# Shaping a nanobody against a metal-sulfur cluster assembly factor

Our target is a metal-sulfur cluster assembly factor from Pallidibacillus: MTIEDKIYEELKFVFDPEFGVSIVDLGYIYQLHVDEQYNVKITMTCISESVQIQDWLKSGVEFAVASVDGIKSVTVELVSEPKWNPSMMKKSIKNELIGIKEK

Our starting binder is this nanobody: QVQLQESGGGLVQPGGSLRLSCAASGLLFYMYDASWYRQAPGKERELVATTNAFTRKTQYADSVKGRFTISRDNAKNTVSLQMNSLKPEDTAVYYCNLEPAKPGTGEEYWGQGTQVTVSS

This is the structural model for those sequences.
Amino acid sequence: MTIEDKIYEELKFVFDPEFGVSIVDLGYIYQLHVDEQYNVKITMTCISESVQIQDWLKSGVEFAVASVDGIKSVTVELVSEPKWNPSMMKKSIKNELIGIKEK
Amino acid sequence: QVQLQESGGGLVQPGGSLRLSCAASGLLFYMYDASWYRQAPGKERELVATTNAFTRKTQYADSVKGRFTISRDNAKNTVSLQMNSLKPEDTAVYYCNLEPAKPGTGEEYWGQGTQVTVSS
């Protein structure tokens, strides 16, 4: 398993509090980048416009990624582009989401 | 205004099972780490099991691993403890505990406790 695979597995445990569904299954993770020094940058979104929920999810992602052995730092960026839509959800809950996450 | 209500305790024979439940109200439950503690007479309160608020990951005391299972349901604001293969040494008052997952963002809360007695 790559370090990226380990990070992805941890992110599956982070749940959106409004939907009760993993943020991975909701398609919230747009980009995951790990540099050669094991600094991690995650670009993500969420459905909620609540600052409280946005801050909670950002903290949850930081917590989950930091739990992976070997990670030096974690930076999480919440973005509004590309705009989230239901087709980004995992097929098992609504729609196949992997084909939507592009550069 | 915050209330934690434990239920499900009782008297059971060795080898038996019980399921404890803790219902929470008056707070944003999803923001709290949820735990079960226990205290036998004359002993210090000890952590039995905990489940993380940011993730659904769990941790257990060595003495209960493989026998007890903690679970949480954020939609119902409940945390539960399934206790199987009960032993006399599991006899204690069991307490539900909620602690803010982000340090300094709230208060810790305790239930009033539910008695579990394992005796023939």

The site combines the target's helical E10, F13, W56, S59, G60 and F63 with its loop residues F15 and P17. The binder's CDR2 loop spans much of this aromatic surface, while CDR1 and CDR3 gather around target W56. Numbering runs sequentially along each chain, without an antibody scheme. Every structure and outcome here is computed, and none is confirmed by experiment.

## 1. D33->N and F54->Y

We begin with binder mutations D33->N and F54->Y, and predicted affinity rises. Tyrosine keeps phenylalanine's contacts with target W56, S59, G60 and F63, although binder K102 stops resting against S59. Position 33 has no consistent contact before or after. We cannot divide the credit here, and both mutations enter the running best.

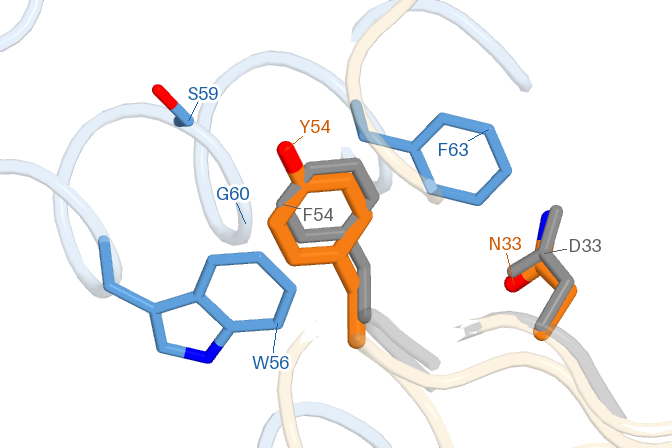
F54->Y and D33->N, with old side chains gray, new ones orange, and target W56, S59, G60 and F63 blue. The close-ups each come from a single predicted structure, whose polar contacts are dashed; the text counts only contacts that most of the models share.

## 2. Y30->S and R56->H

With Y30->S and R56->H, the modelled interaction gets weaker. Serine still touches target P17 and hydrogen-bonds to its backbone, but loses target W56. Histidine, like arginine, lies against target F15. The missing ring at 30 is a plausible cause, though the pairing leaves that open.

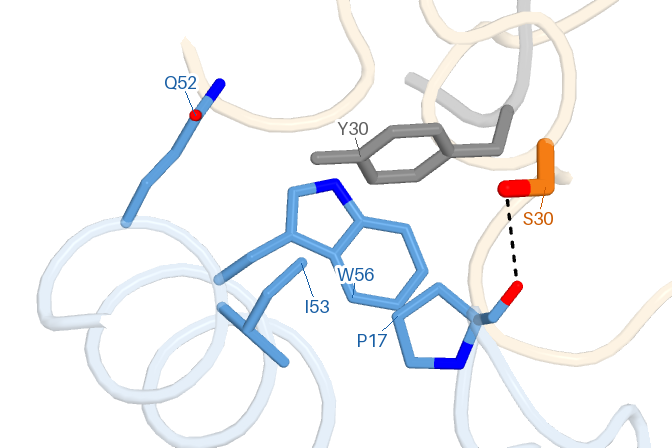
Y30->S, with target P17, Q52, I53 and W56.

## 3. L28->E and Y30->W

The variant carrying L28->E and Y30->W comes out ahead in the prediction. Position 28 gives up a faint contact with target Q52, while tryptophan keeps target P17 and W56 and reaches Q52 as well. Its broader ring may cover this patch better. We carry both mutations forward.

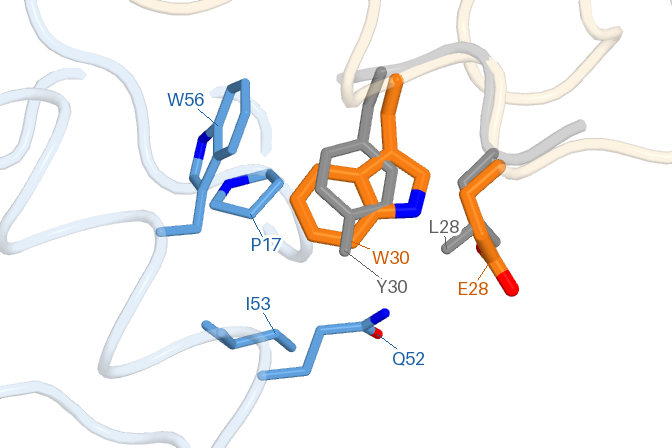
Y30->W and L28->E, with target P17, Q52, I53 and W56.

## 4. Y54->I

Now take Y54->I: predicted affinity falls sharply. In the running best, Y54 lies across target W56, S59, G60 and F63, and its backbone hydrogen-bonds to that of target F15. With isoleucine, the model cannot place the binder reliably. A flat ring probably fits over the target's glycine better than a branched side chain does.

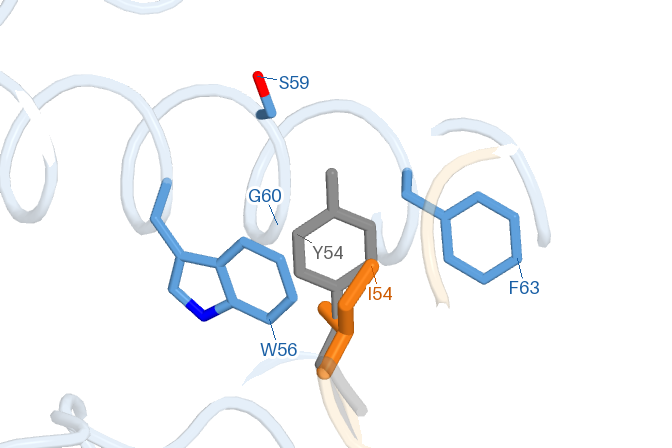
Y54->I, with target W56, S59, G60 and F63.

## 5. W30->F and Y54->F

Together, W30->F and Y54->F are predicted to impair binding. Position 30 keeps target P17 and W56 but trades Q52 for I53. Position 54 keeps its neighbours but loses the backbone bond to target F15, while binder K102 settles back against target S59. Simply staying aromatic at both positions seems insufficient.

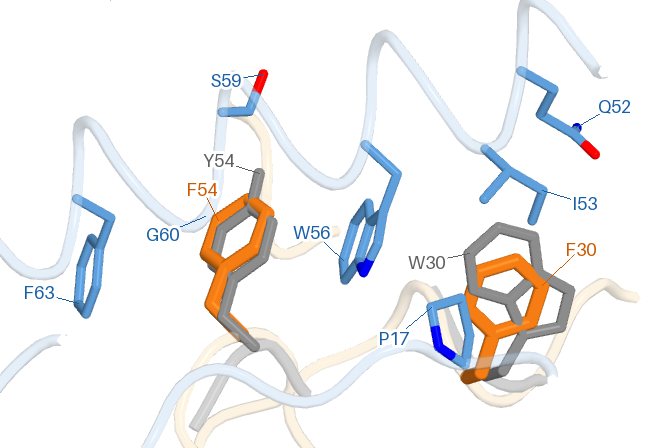
Y54->F and W30->F, with target P17, Q52, I53, W56, S59, G60 and F63.

## 6. W30->F and E108->D

Pair W30->F with E108->D, and the nanobody is less likely to bind, by the model. Position 30 loses target Q52, and binder Y54 loses its bond to target F15. Neither acid at 108 engages the target consistently, so suspicion falls on the smaller ring.

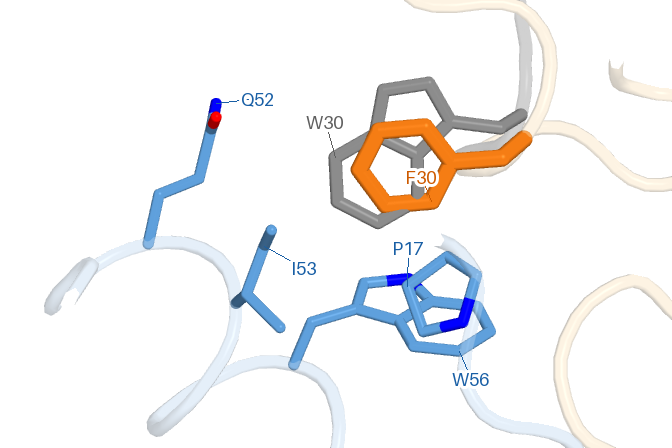
W30->F, with target P17, Q52, I53 and W56.

## 7. R56->G

With R56->G in the binder, the modelled interaction gets stronger. Arginine rests against target F15, which glycine only grazes, so these contacts don't explain the gain. Perhaps glycine's backbone freedom lets CDR2 settle more comfortably. This variant becomes the running best.

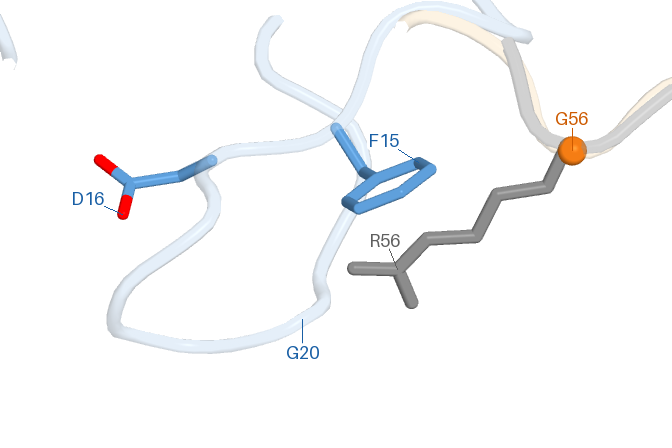
R56->G, with target F15, D16 and G20.

## 8. A101->P

In CDR3, A101->P comes out behind in the prediction. Both residues touch target W56, but other contacts shift. Binder M31 gains target Q52, binder W30 loses target Q52 and I53, and binder Y54 loses its backbone bond. Proline's rigidity may nudge the whole binder out of position.

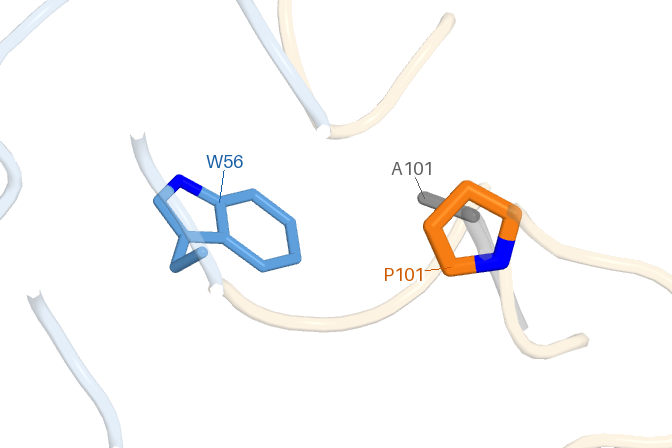
A101->P, with target W56.

## 9. N52->D and T55->D

N52->D with T55->D makes the modelled interaction far weaker. Beforehand, N52 touches target F63, and T55 nestles among target F13, V14 and F63. Afterwards, no dependable arrangement emerges. Burying negative charges against these hydrophobic residues is probably costly.

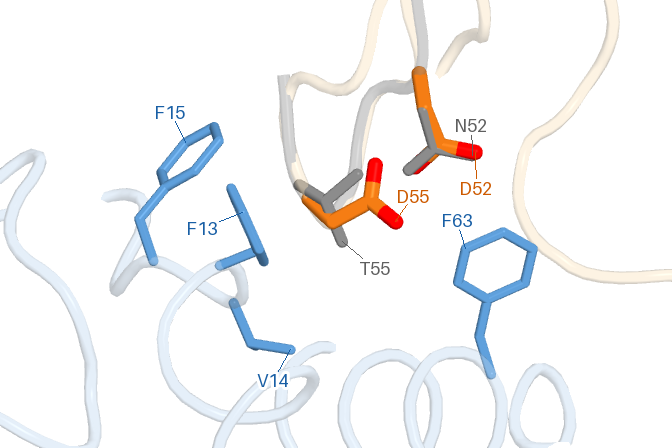
T55->D and N52->D laid onto the earlier design's pose, with target F13, V14, F15 and F63.

## 10. Y54->F

When Y54->F comes alone, predicted affinity falls. The ring keeps its neighbours, but hydrogen bonds vanish between binder 54 and target F15, and between binder K102 and target S59. This isolates a preference for tyrosine. Notice that the F15 bond joins backbones, so the hydroxyl presumably supports it indirectly.

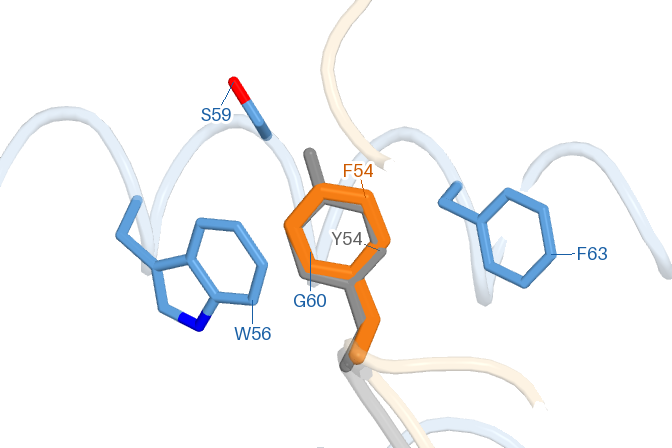
Y54->F, with target W56, S59, G60 and F63.

## 11. Y54->R and T55->A

Combining Y54->R and T55->A is predicted to impair binding severely, and the binder's placement becomes uncertain. Arginine puts a charge where a ring meets target W56 and F63, and alanine offers less surface to target F13 and V14. Either could be responsible.

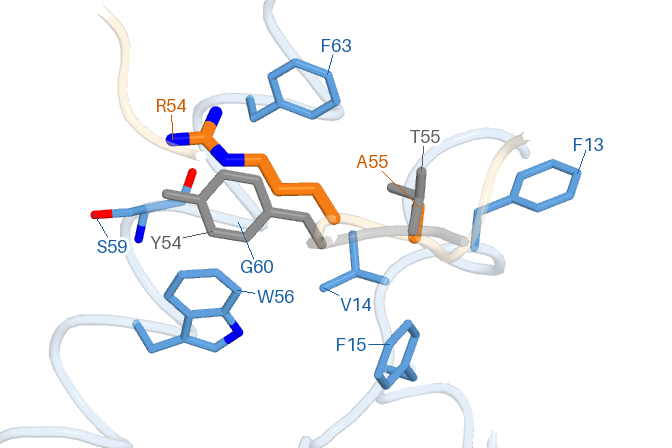
Y54->R and T55->A laid onto the earlier design's pose, with target F13, V14, F15, W56, S59, G60 and F63.

## 12. M31->F and Y54->I

The variant with M31->F and Y54->I lands far behind in the prediction. Both original residues touch target W56, and the new contacts cannot be trusted. Isoleucine alone already brings a large loss, so we learn only that phenylalanine at 31 does not rescue it.

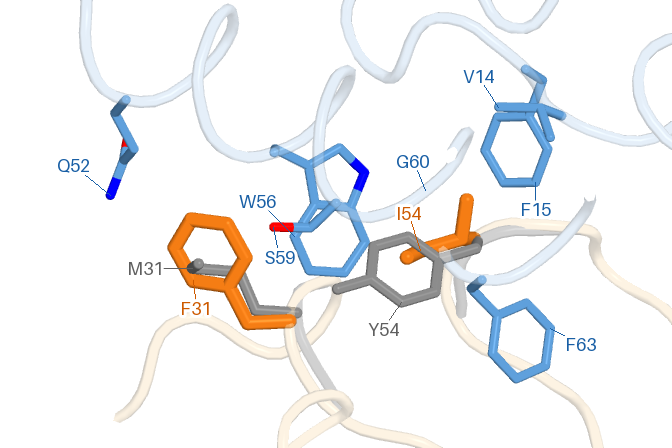
Y54->I and M31->F laid onto the earlier design's pose, with target V14, F15, Q52, W56, S59, G60 and F63.

## 13. T55->W

With T55->W, predicted affinity drops steeply. Threonine fits among target F13, V14 and F63, whereas tryptophan leaves the model without a convincing complex. Hydrophobic as this niche is, it probably lacks room for so large a ring.

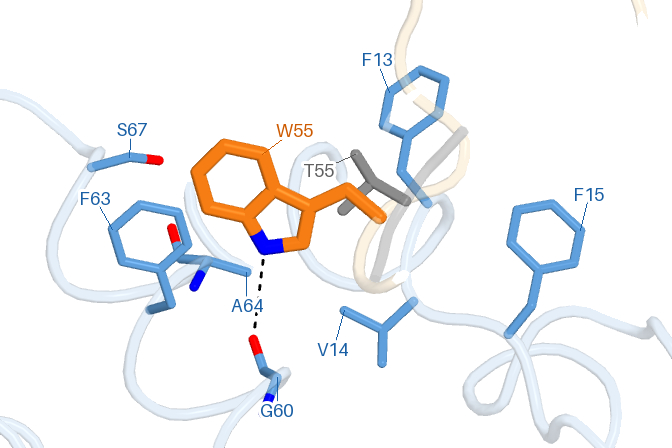
T55->W, with target F13, V14, F15, G60, F63, A64 and S67.

## 14. Y54->W and K57->Y

Y54->W and K57->Y leave the nanobody much less likely to bind, by the model. Lysine leans on target F13 and forms a salt bridge with target E10, which tyrosine cannot reproduce. Tryptophan may also crowd the helix around target G60. Without a reliable structure, both explanations stay open.

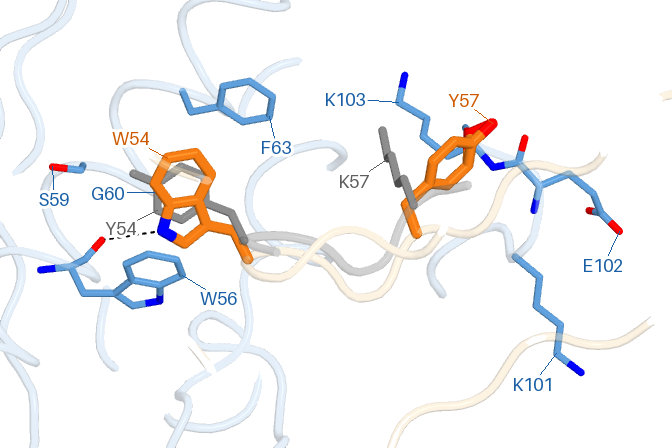
Y54->W and K57->Y, with target W56, S59, G60, F63, K101, E102 and K103.

## 15. Y54->P and K57->A

Under Y54->P and K57->A, the modelled interaction weakens greatly, with no clear binding geometry. Proline removes the aromatic ring beside target W56 and F63 and constrains the backbone, while alanine removes the charge facing target E10. Either change might unseat CDR2.

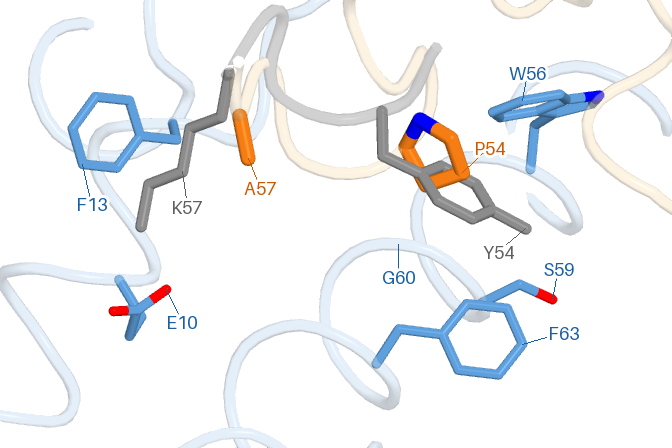
Y54->P and K57->A, with target E10, F13, W56, S59, G60 and F63.

## 16. Y54->K and G56->K

Introduce Y54->K and G56->K, and predicted affinity plunges. Flexible, charged chains replace the ring on the target helix and the glycine grazing target F15, and the binder's position is unresolved. Losing the ring may suffice, judging by other variants at 54.

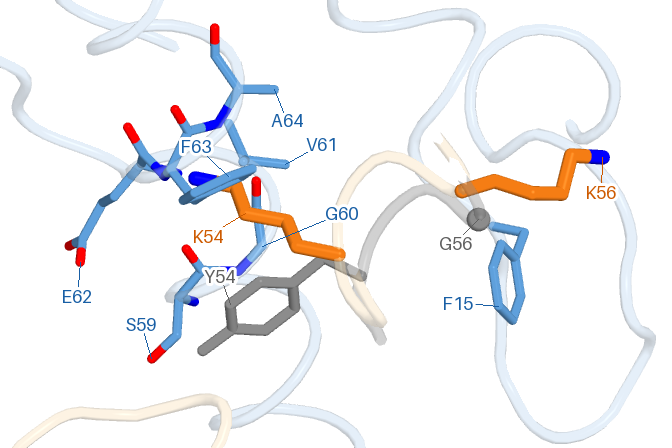
Y54->K and G56->K laid onto the earlier design's pose, with target F15, S59, G60, V61, E62, F63 and A64.

## 17. N52->G

N52->G is predicted to impair binding heavily. Asparagine rests against target F63, and with glycine the model finds no trustworthy fit. The side chain may both supply that contact and help hold CDR2 in shape.

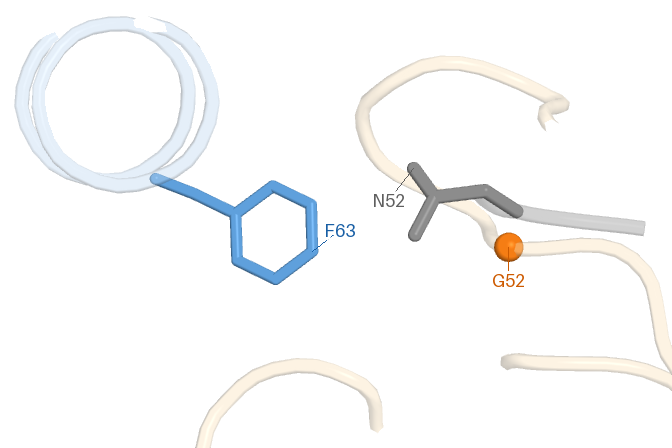
N52->G, with target F63.

## What this target wants

The overall best is variant 7, which carries L28->E, Y30->W, D33->N, F54->Y and R56->G: QVQLQESGGGLVQPGGSLRLSCAASGLEFWMYNASWYRQAPGKERELVATTNAYTGKTQYADSVKGRFTISRDNAKNTVSLQMNSLKPEDTAVYYCNLEPAKPGTGEEYWGQGTQVTVSS

It comes out far ahead of the start in the prediction, with a confidently modelled interface.

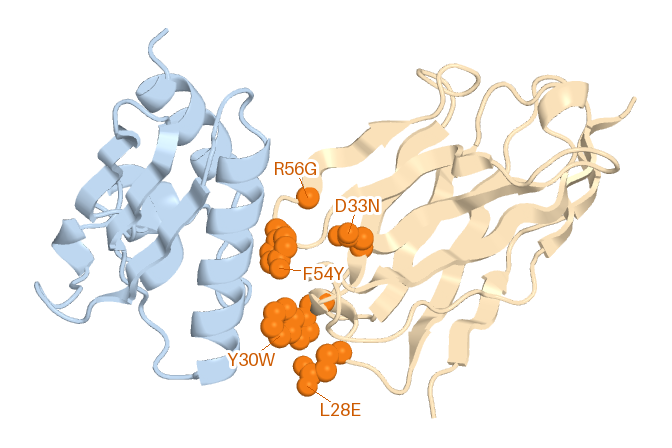
The whole final complex, target pale blue and binder pale orange, with side chains that differ from the start as orange spheres.

So what do the predictions favor? They favor aromatic cover around target W56: tyrosine at binder 54, extending over target S59, G60 and F63, and probably tryptophan at binder 30, reaching target P17, Q52 and I53.

In CDR2, they favor asparagine at 52 against target F63, a compact threonine at 55 beside target F13 and V14, and glycine over arginine at 56. Lysine at 57 supplies the salt bridge to target E10, though no variant tests it alone. Binder M31, A53 and A101 also surround target W56, and binder K102 hydrogen-bonds to target S59.

The predictions argue against non-aromatic residues at binder 54, bulk at 55, glycine at 52, paired acids at 52 and 55, and proline at 101. More tentatively, they disfavor smaller side chains at 30.